The starting design was a nanobody of 122 residues, set against a largely helical surface of a eukaryotic TH1 domain-containing protein. Every structure and binding outcome described here came from prediction, and nothing was measured.

Target sequence: MSDELTEAFTNVTLNSEPAATEPPSAAGATDADKPSETTTMAFLGQKERRRSSAVKMFLGDYLSLASNANIIKVLARHRDQKITFSDIVVKINKRNKMQERILLLTEEAIYNIDPTNHKVKRRIALRELGGVRLSCLPDNFFCLHVPSEYDYLMVSNRKTEIVTKLMESYRELTGGDTLPVAFANTFDYRIDTDVYRDITFSEVEGGVSTQIFAKKKEPKNSRR

Starting nanobody: QVQLQESGGGSVQAGGSLTLSCAASGYTSSFSAMGWFRQAPGKENEGVAAIILSSGSITYADSVKGRFTISRDNAKDTVYLRMNSLKPEDTAIYYCASLSINGSPSTIIFYWGQGTQVTVSS

Structure prediction before any mutation:
């Protein structure tokens, strides 16, 4: 019922402007339900900091999701206004598996969407975002700090645009607050209640070595 | 910049009628569609009625067909929702919405009003 009206709303717009094609991305196969052990996960990020004579522009909706009827229904369901960013990113899950996801940003929220069926896996209101953590090196990792649930470790070659869009939308949404953005070549992130991982970035020949370790919570008897 | 302002909400007894209006202001020339959504307590926002501005084509949710009528006054950038034979399940906050397509590549923007309460008592 309501989905039909949202589709009619959307279908009229799509018919009036044929812009983007919307092929689904192939999702990687998943193999084990078993959690990844505490073994180090090493990821060699691309070194890239190269100067290019081409002008670098923030294009925003790289997947053209504004033309996708299912995505438009999602926006209407949450009364979001507009897409500020979309792209495929890699999410590092709590078992250290890499999963392709659509990262969709609006002025009010961050969406994690399954690229094969466009179902929303998670919506994070920007007001719940506690900050973003980055390395000081030219890797592609960023980590969303979400105190009300879990942190999200992600990889994107567009991380600068993503963080910029988050900062802009957060400031607008909160009436001027600055989203905390922290740079460190070692930090932790939370994957479950009282369960943390440490991530370390180091410069090596050919790029940035990224290593993820299990972290034990410090004993409560520490006197600090 | 773009603003949508609803009016006309209120309380009525079952079987009664209300007419909602939504006045749009600002840059409205890019609007492709306008319509009404509603959200009842504990439910998701759902579409009620929509009108395509270029063709005048109209669509209704099945739950309101035959009872609700959407219409438009182009001279004032205003849409109306005439609601007849109201039922308690029509109780909700009603939101005016518009859809704009903008730019190259095309960017879709929803604009939302603040909402107006409609309460239908038994």
């Amino acid at each position: 019922m309501s989905d039909e009206l949202t589709e009619a709303f959307t279908n009229v717009t799509l018919n009036s402007e044929p812009a983007a094609t919307e092929p689904p991305s192939a999702a990687g196969a998943t193999d084990a339900d078993k959690p990844s052990e505490t073994t180090t996960m090493a990821f060699l990020g691309q070194k890239e900091r190269r100067r290019s004579s081409a002008v670098k522009m923030f294009l925003g909706d790289y997947l053209s999701l504004a033309s996708n009827a299912n995505i438009i229904k999602v926006l209407a369901r949450h009364r979001d206004q507009k897409i500020t960013f979309s792209d495929i990113v890699v999410k590092i899950n709590k078992r250290n598996k890499m999963q392709e996801r659509i990262l969709l940003l609006t002025e009010e929220a961050i969406y994690n969407i399954d690229p094969t069926n466009h179902k929303v896996k998670r919506r994070i209101a920007l007001r719940e975002l506690g900050g973003v953590r980055l390395s000081c090196l030219p890797d592609n990792f960023f980590c969303l700090h979400v105190p009300s649930e879990y942190d999200y470790l992600m990889v994107s070659n567009r991380k600068t645009e993503i963080v910029t869009k988050l900062m802009e939308s957060y400031r607008e949404l909160t009436g001027g607050d600055t989203l905390p953005v922290a740079f460190a070549n070692t930090f932790d992130y939370r994957i479950d209640t009282d369960v943390y991982r440490d991530i370390t970035f180091s410069e090596v020949e050919g790029g940035v070595s990224t290593q993820i370790f299990a972290k034990k919570k410090e004993p409560k008897n520490s006197r600090r | 910049q773009v603003q949508l302002q609803e009016s006309g909400g209120g309380s009525v007894q079952a079987g009664g009628s209300l007419t909602l209006s939504c006045a749009a202001s600002g840059y409205t020339s890019s609007f492709s569609a306008m319509g009404w959504f509603r959200q009842a307590p504990g439910k998701e926002n759902e579409g009620v009625a929509a009108i395509i501005l270029s063709s005048g084509s109209i669509t209704y949710a099945d739950s309101v067909k035959g009872r609700f009528t959407i219409s438009r006054d182009n001279a004032k950038d205003t849409v109306y929702l005439r609601m007849n034979s109201l039922k308690p399940e029509d109780t909700a906050i009603y939101y005016c919405a518009s859809l704009s397509i903008n730019g190259s590549p095309s960017t879709i923007i929803f604009y939302w009003g603040q909402g107006t309460q409609v309460t239908v008592s038994s």

Residues are numbered sequentially along each chain, not by an antibody scheme. The binder's Ala33, Phe37, Ala50 and Leu99 gathered around target Phe9, on a helix near the N-terminus. In CDR3, Ile108 and Phe110 covered a second patch, including target Ala66, Ile72, Leu75 and Ala76. The framework took part too: Glu44 formed a salt bridge with target Arg77, while Gln39, Tyr95 and Trp112 met target Arg79 in the adjoining loop.

## Mutant 1: G35N

Replacing Gly35 in CDR1 with asparagine made predicted binding far weaker. The glycine had just grazed target Phe9, and its lack of a side chain may have left room for that ring. The mutant could not be placed reliably on the target, so crowding remains an inference.

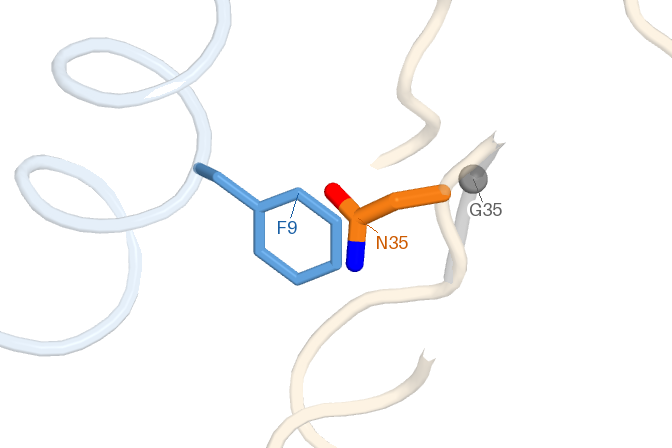
G35N near target Phe9, with the mutant laid onto the earlier pose, the old residue in gray, the new in orange and the target's in blue. Only one of the repeated predictions is pictured each time, with dashes for its possible hydrogen bonds; the text follows the consensus of the predictions, so the two can differ.

## Mutant 2: S106H

The CDR3 replacement S106H ranked about level with the starting design and was not kept. Serine had brushed target Ala19, whereas histidine lay against target Leu5. A new contact did not by itself make a better design.

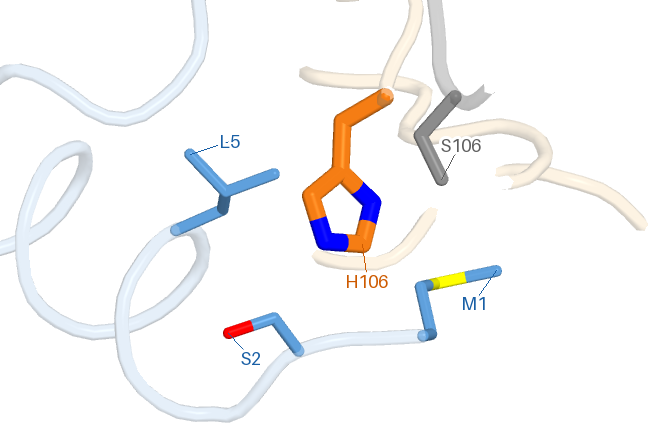
S106H with target Met1, Ser2 and Leu5, the old binder laid onto the new pose.

## Mutant 3: F110D

Predicted affinity fell steeply with F110D in CDR3. Phe110 had rested against target Ile72, Leu75, Ala76 and Gln81, its backbone hydrogen-bonded to that of Gln81. No dependable pose emerged for the mutant, probably because burying a carboxylate on this mostly nonpolar patch would strip away its water with little in return.

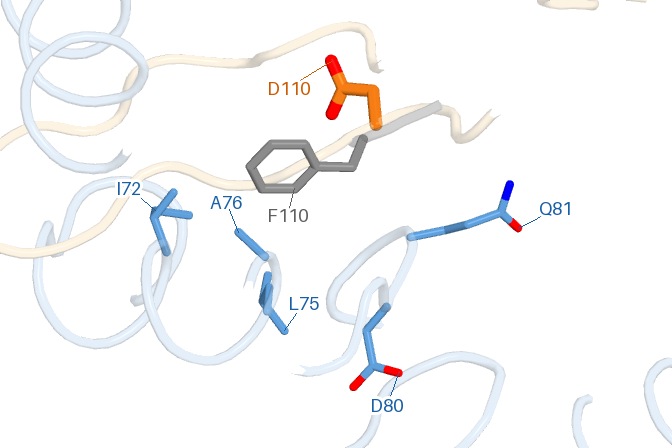
F110D laid onto the earlier pose, beside target Ile72, Leu75, Ala76 and Gln81.

## Mutant 4: G103R

With G103R, also in CDR3, the mutant ranked far higher and became the best design so far. Neither glycine nor arginine touched the target consistently, so direct contacts at this position did not explain the gain. One possibility is longer-range attraction to the target's acidic N-terminal stretch, which includes Asp3 and Glu4.

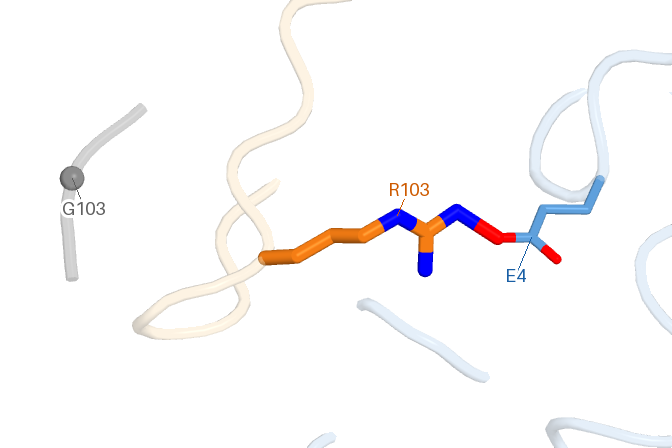
G103R and target Glu4, with the old binder laid onto the new pose.

## Mutant 5: S32D, P105R, I108L and F110I

S32D in CDR1, together with P105R, I108L and F110I in CDR3, strengthened predicted binding, and all four were carried forward. Asp32 lightly touched target Thr6, where serine had lacked a steady partner, and position 105 had none before or after. Leu108 kept the isoleucine's contacts with target Leu5, Ala66 and Ile72.

Ile110 covered less than phenylalanine had, but retained target Leu75 and the backbone hydrogen bond to Gln81. The binder also shifted, and its Ile52 came against target Thr10. With so much changing together, no single replacement could be credited.

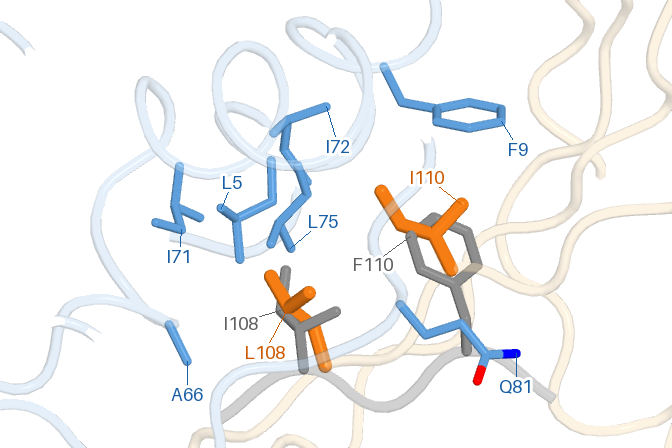
F110I and I108L among target residues including Leu5, Ala66, Ile72, Leu75 and Gln81.

## Mutant 6: R103S

R103S in CDR3 lowered predicted affinity relative to the new best design. In the shifted pose Arg103 leaned on target Ser2, which the short serine scarcely reached. The loss of length, of positive charge or of both could have been responsible, and arginine stayed.

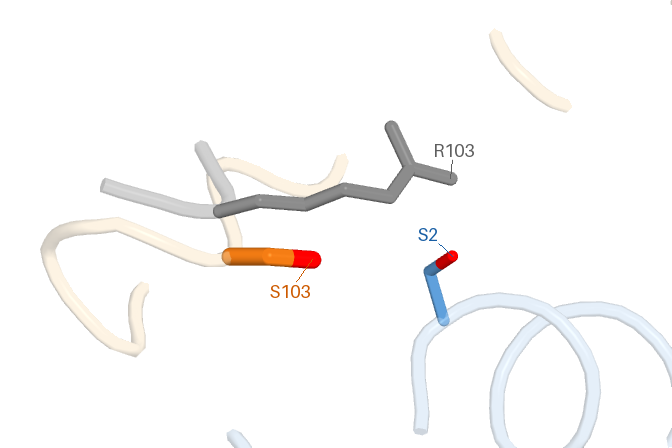
R103S beside target Ser2.

## Mutant 7: D32S

Restoring the original CDR1 serine, D32S, left predicted binding essentially unchanged. Serine sat against target Thr6 and hydrogen-bonded to it, where aspartate had only grazed it. Such a bond may simply replace one made with water. Asp32 was retained, although it seemed to have contributed little to the gain in mutant 5.

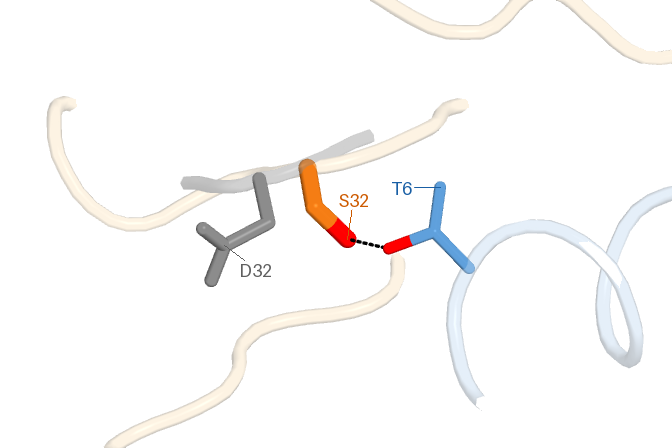
D32S beside target Thr6.

## Mutant 8: S106R

S106R in CDR3 was expected neither to help nor to hurt, and was set aside. Serine had skimmed target Ala66 and Ser67, and arginine added equally faint contacts with Asp61 and Ser64. Elsewhere, binder Ile52 lost its packing with target Thr10, as did binder Leu108 with target Leu5. Taken with the histidine result, this suggested a tolerant position.

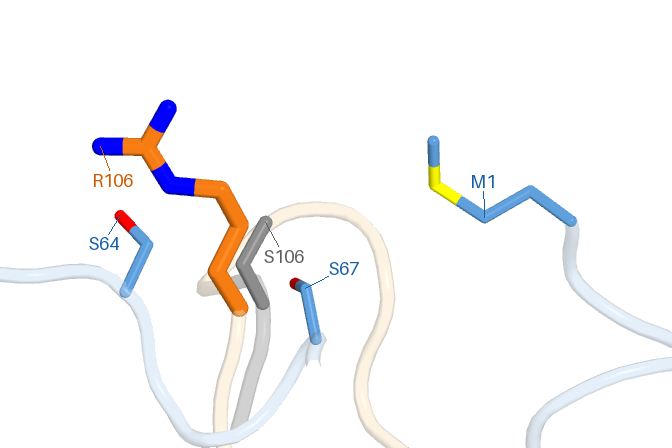
S106R with target Met1, Ser64 and Ser67.

## Mutant 9: I101D

The CDR3 mutant I101D ranked far below the best design so far. Isoleucine had fitted against target Ser2 and Leu5, but aspartate kept only a slight touch on Ser2, and binder Ile52 parted from target Thr10. Losing nonpolar cover for Leu5 was a likely cost, perhaps compounded by bringing a negative charge toward an acidic stretch.

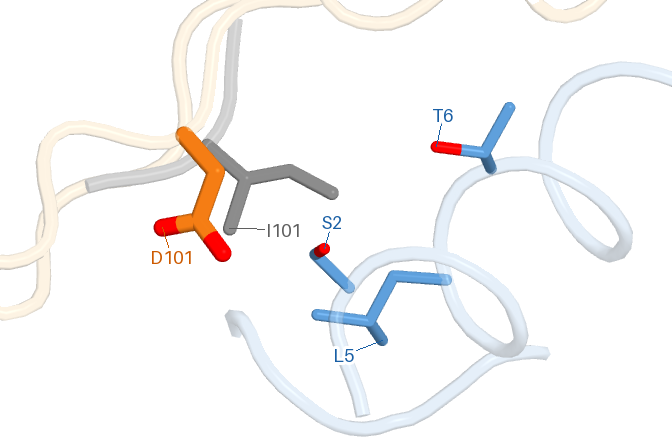
I101D with target Ser2, Leu5 and Thr6.

## Mutant 10: R103Y

Predicted binding was much weaker with R103Y. Tyrosine lay against target Met1 instead of Ser2, and binder Leu108 lost contact with target Leu5. Bulk alone apparently could not stand in for arginine. Since glycine, serine and tyrosine each ranked below it, positive charge was a plausible advantage, although no salt bridge was seen.

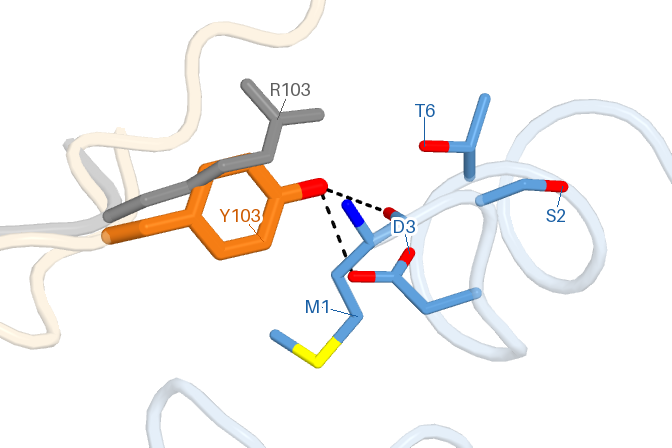
R103Y with target Met1, Ser2, Asp3 and Thr6.

## Mutant 11: I52T

In CDR2, I52T made no appreciable difference to predicted affinity and was not adopted. Isoleucine had spanned target Thr6 and Thr10, while the smaller threonine reached only Thr6. The contact between this position and Thr10 therefore appeared dispensable, which also made its loss an unlikely explanation for the I101D result.

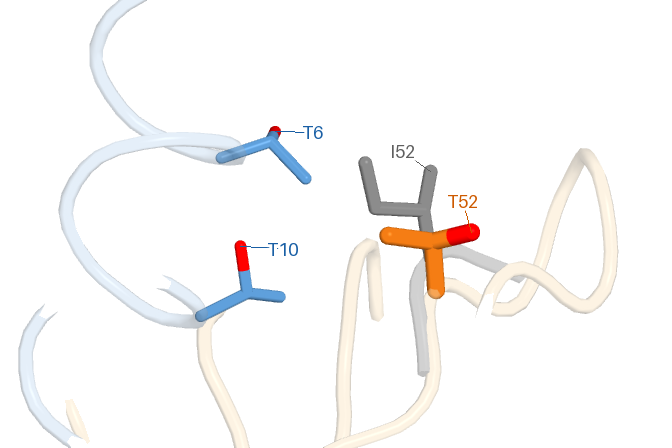
I52T beside target Thr6 and Thr10.

## Mutant 12: I101L

Exchanging isoleucine for its isomer, I101L, weakened predicted binding. Leucine still met target Ser2 and Leu5, but binder Leu108 came away from Leu5, and binder Trp112 lost a hydrogen bond to the backbone of target Arg79. Leucine cost less than aspartate had, suggesting that nonpolar character mattered here and that isoleucine's branching also helped seat the loop.

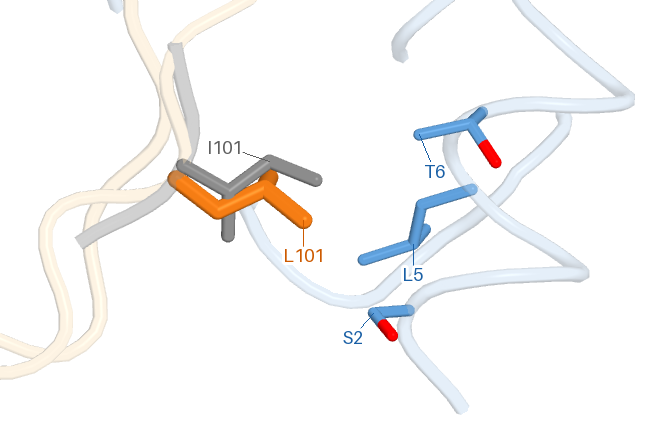
I101L with target Ser2, Leu5 and Thr6.

## Mutant 13: L108N

A large fall in predicted affinity followed L108N in CDR3. Leucine had bridged target Leu5, Ala66 and Ile72, whereas asparagine held only Ala66, adding a hydrogen bond to its backbone. The pose moved, separating binder Ile52 from target Thr10 and breaking the bond from binder Trp112 to the target's Arg79 backbone. The new polar bond apparently could not repay the lost hydrophobic packing.

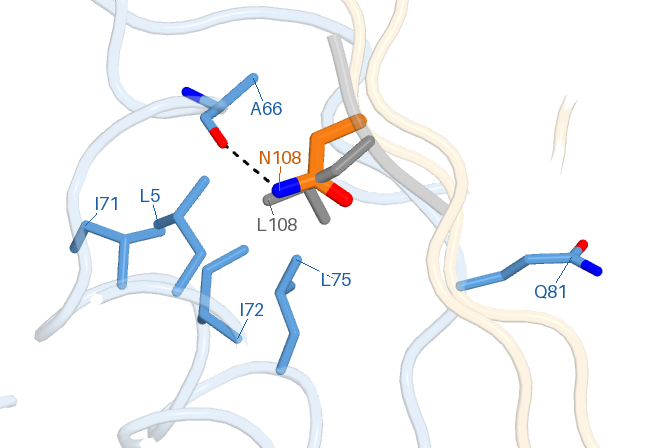
L108N among target residues including Leu5, Ala66 and Ile72.

## Mutant 14: A33T, A97L, I109P and I110V

Combining A33T in CDR1 with A97L, I109P and I110V in CDR3 gave a mutant that ranked far lower. Both alanines had adjoined target Phe9, Ile109 had lain along target Gln81 and Lys82, and Ile110 had met target Leu75 and the Gln81 backbone. The mutant's placement was too uncertain to read. Larger residues may have crowded Phe9, or proline may have distorted the neighboring backbone pairing, but the effects could not be separated.

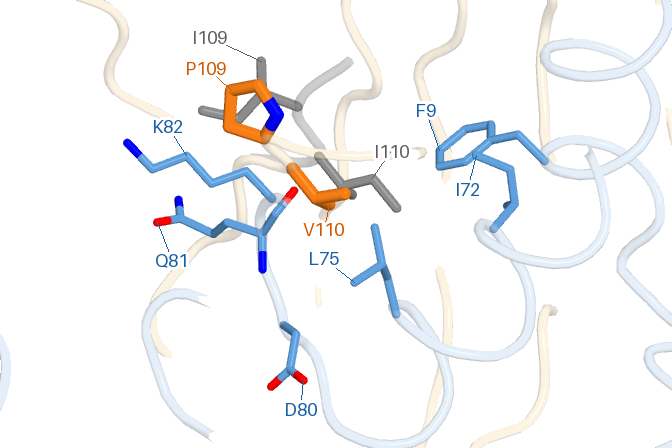
I110V and I109P laid onto the earlier pose, with target residues including Leu75, Gln81 and Lys82.

## Mutant 15: S98M

S98M in CDR3 was expected to hurt binding, so serine remained. Both side chains made only glancing contact with target Phe9. Binder Leu108 lost its packing with target Leu5, but that had also happened without penalty in S106R, so the contacts left this result unexplained.

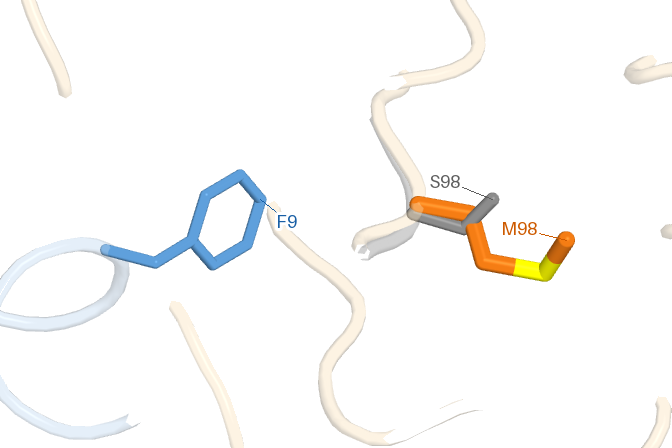
S98M near target Phe9.

## Mutant 16: T59N

Predicted affinity rose with T59N in CDR2, and the replacement was kept. Asparagine rested against target Thr10 as threonine had, while the binder's framework residue Ala61 gained a contact with target Thr13. The benefit may have come from this part of the binder settling more closely along the helix.

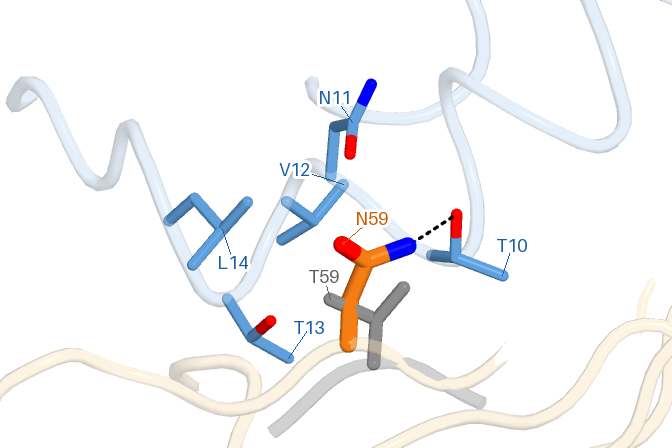
T59N beside the target stretch from Thr10 to Leu14.

## The final design and what the target favors

Mutant 16 was the best design overall and ranked far above the start. It carried S32D, T59N, G103R, P105R, I108L and F110I, and its interface was predicted with confidence.

Final nanobody: QVQLQESGGGSVQAGGSLTLSCAASGYTSSFDAMGWFRQAPGKENEGVAAIILSSGSINYADSVKGRFTISRDNAKDTVYLRMNSLKPEDTAIYYCASLSINRSRSTLIIYWGQGTQVTVSS

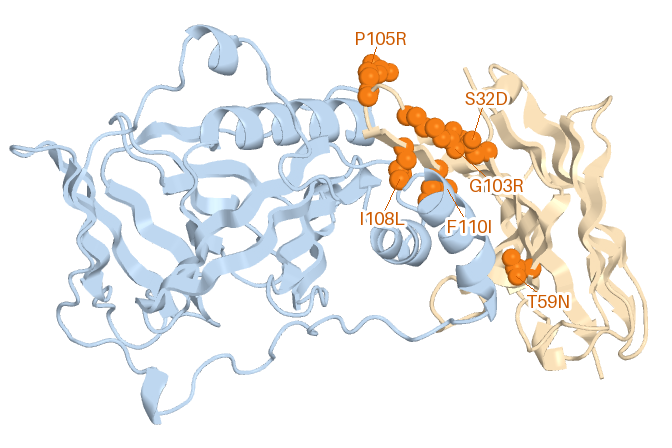
The whole final complex, with the target in pale blue, the binder in pale orange and the side chains that differ from the start as orange spheres.

The predictions favored a close, nonpolar enclosure for target Phe9, built from binder Ala33, Phe37, Ala50, Ala97 and Leu99, with glycine kept at 35. In CDR3 they favored hydrophobic side chains: isoleucine at 101 against target Leu5, leucine at 108 between target Leu5 and Ala66, and a nonpolar residue at 110 on target Leu75, its backbone paired with Gln81. Framework residues Gln39, Glu44, Asn45, Tyr95 and Trp112 held the target's Ala76 to Asp80 region through hydrogen bonds, packing and a salt bridge, though none was varied.

Arginine was preferred at binder position 103, possibly for its charge, and asparagine over threonine at 59. Positions 32, 52 and 106 tolerated the alternatives tried. The predictions argued against aspartate at 101 or 110, asparagine at 35 or 108, methionine at 98, and even leucine at 101. Above all, they favored keeping the target's hydrophobic patches covered by well-fitting nonpolar side chains.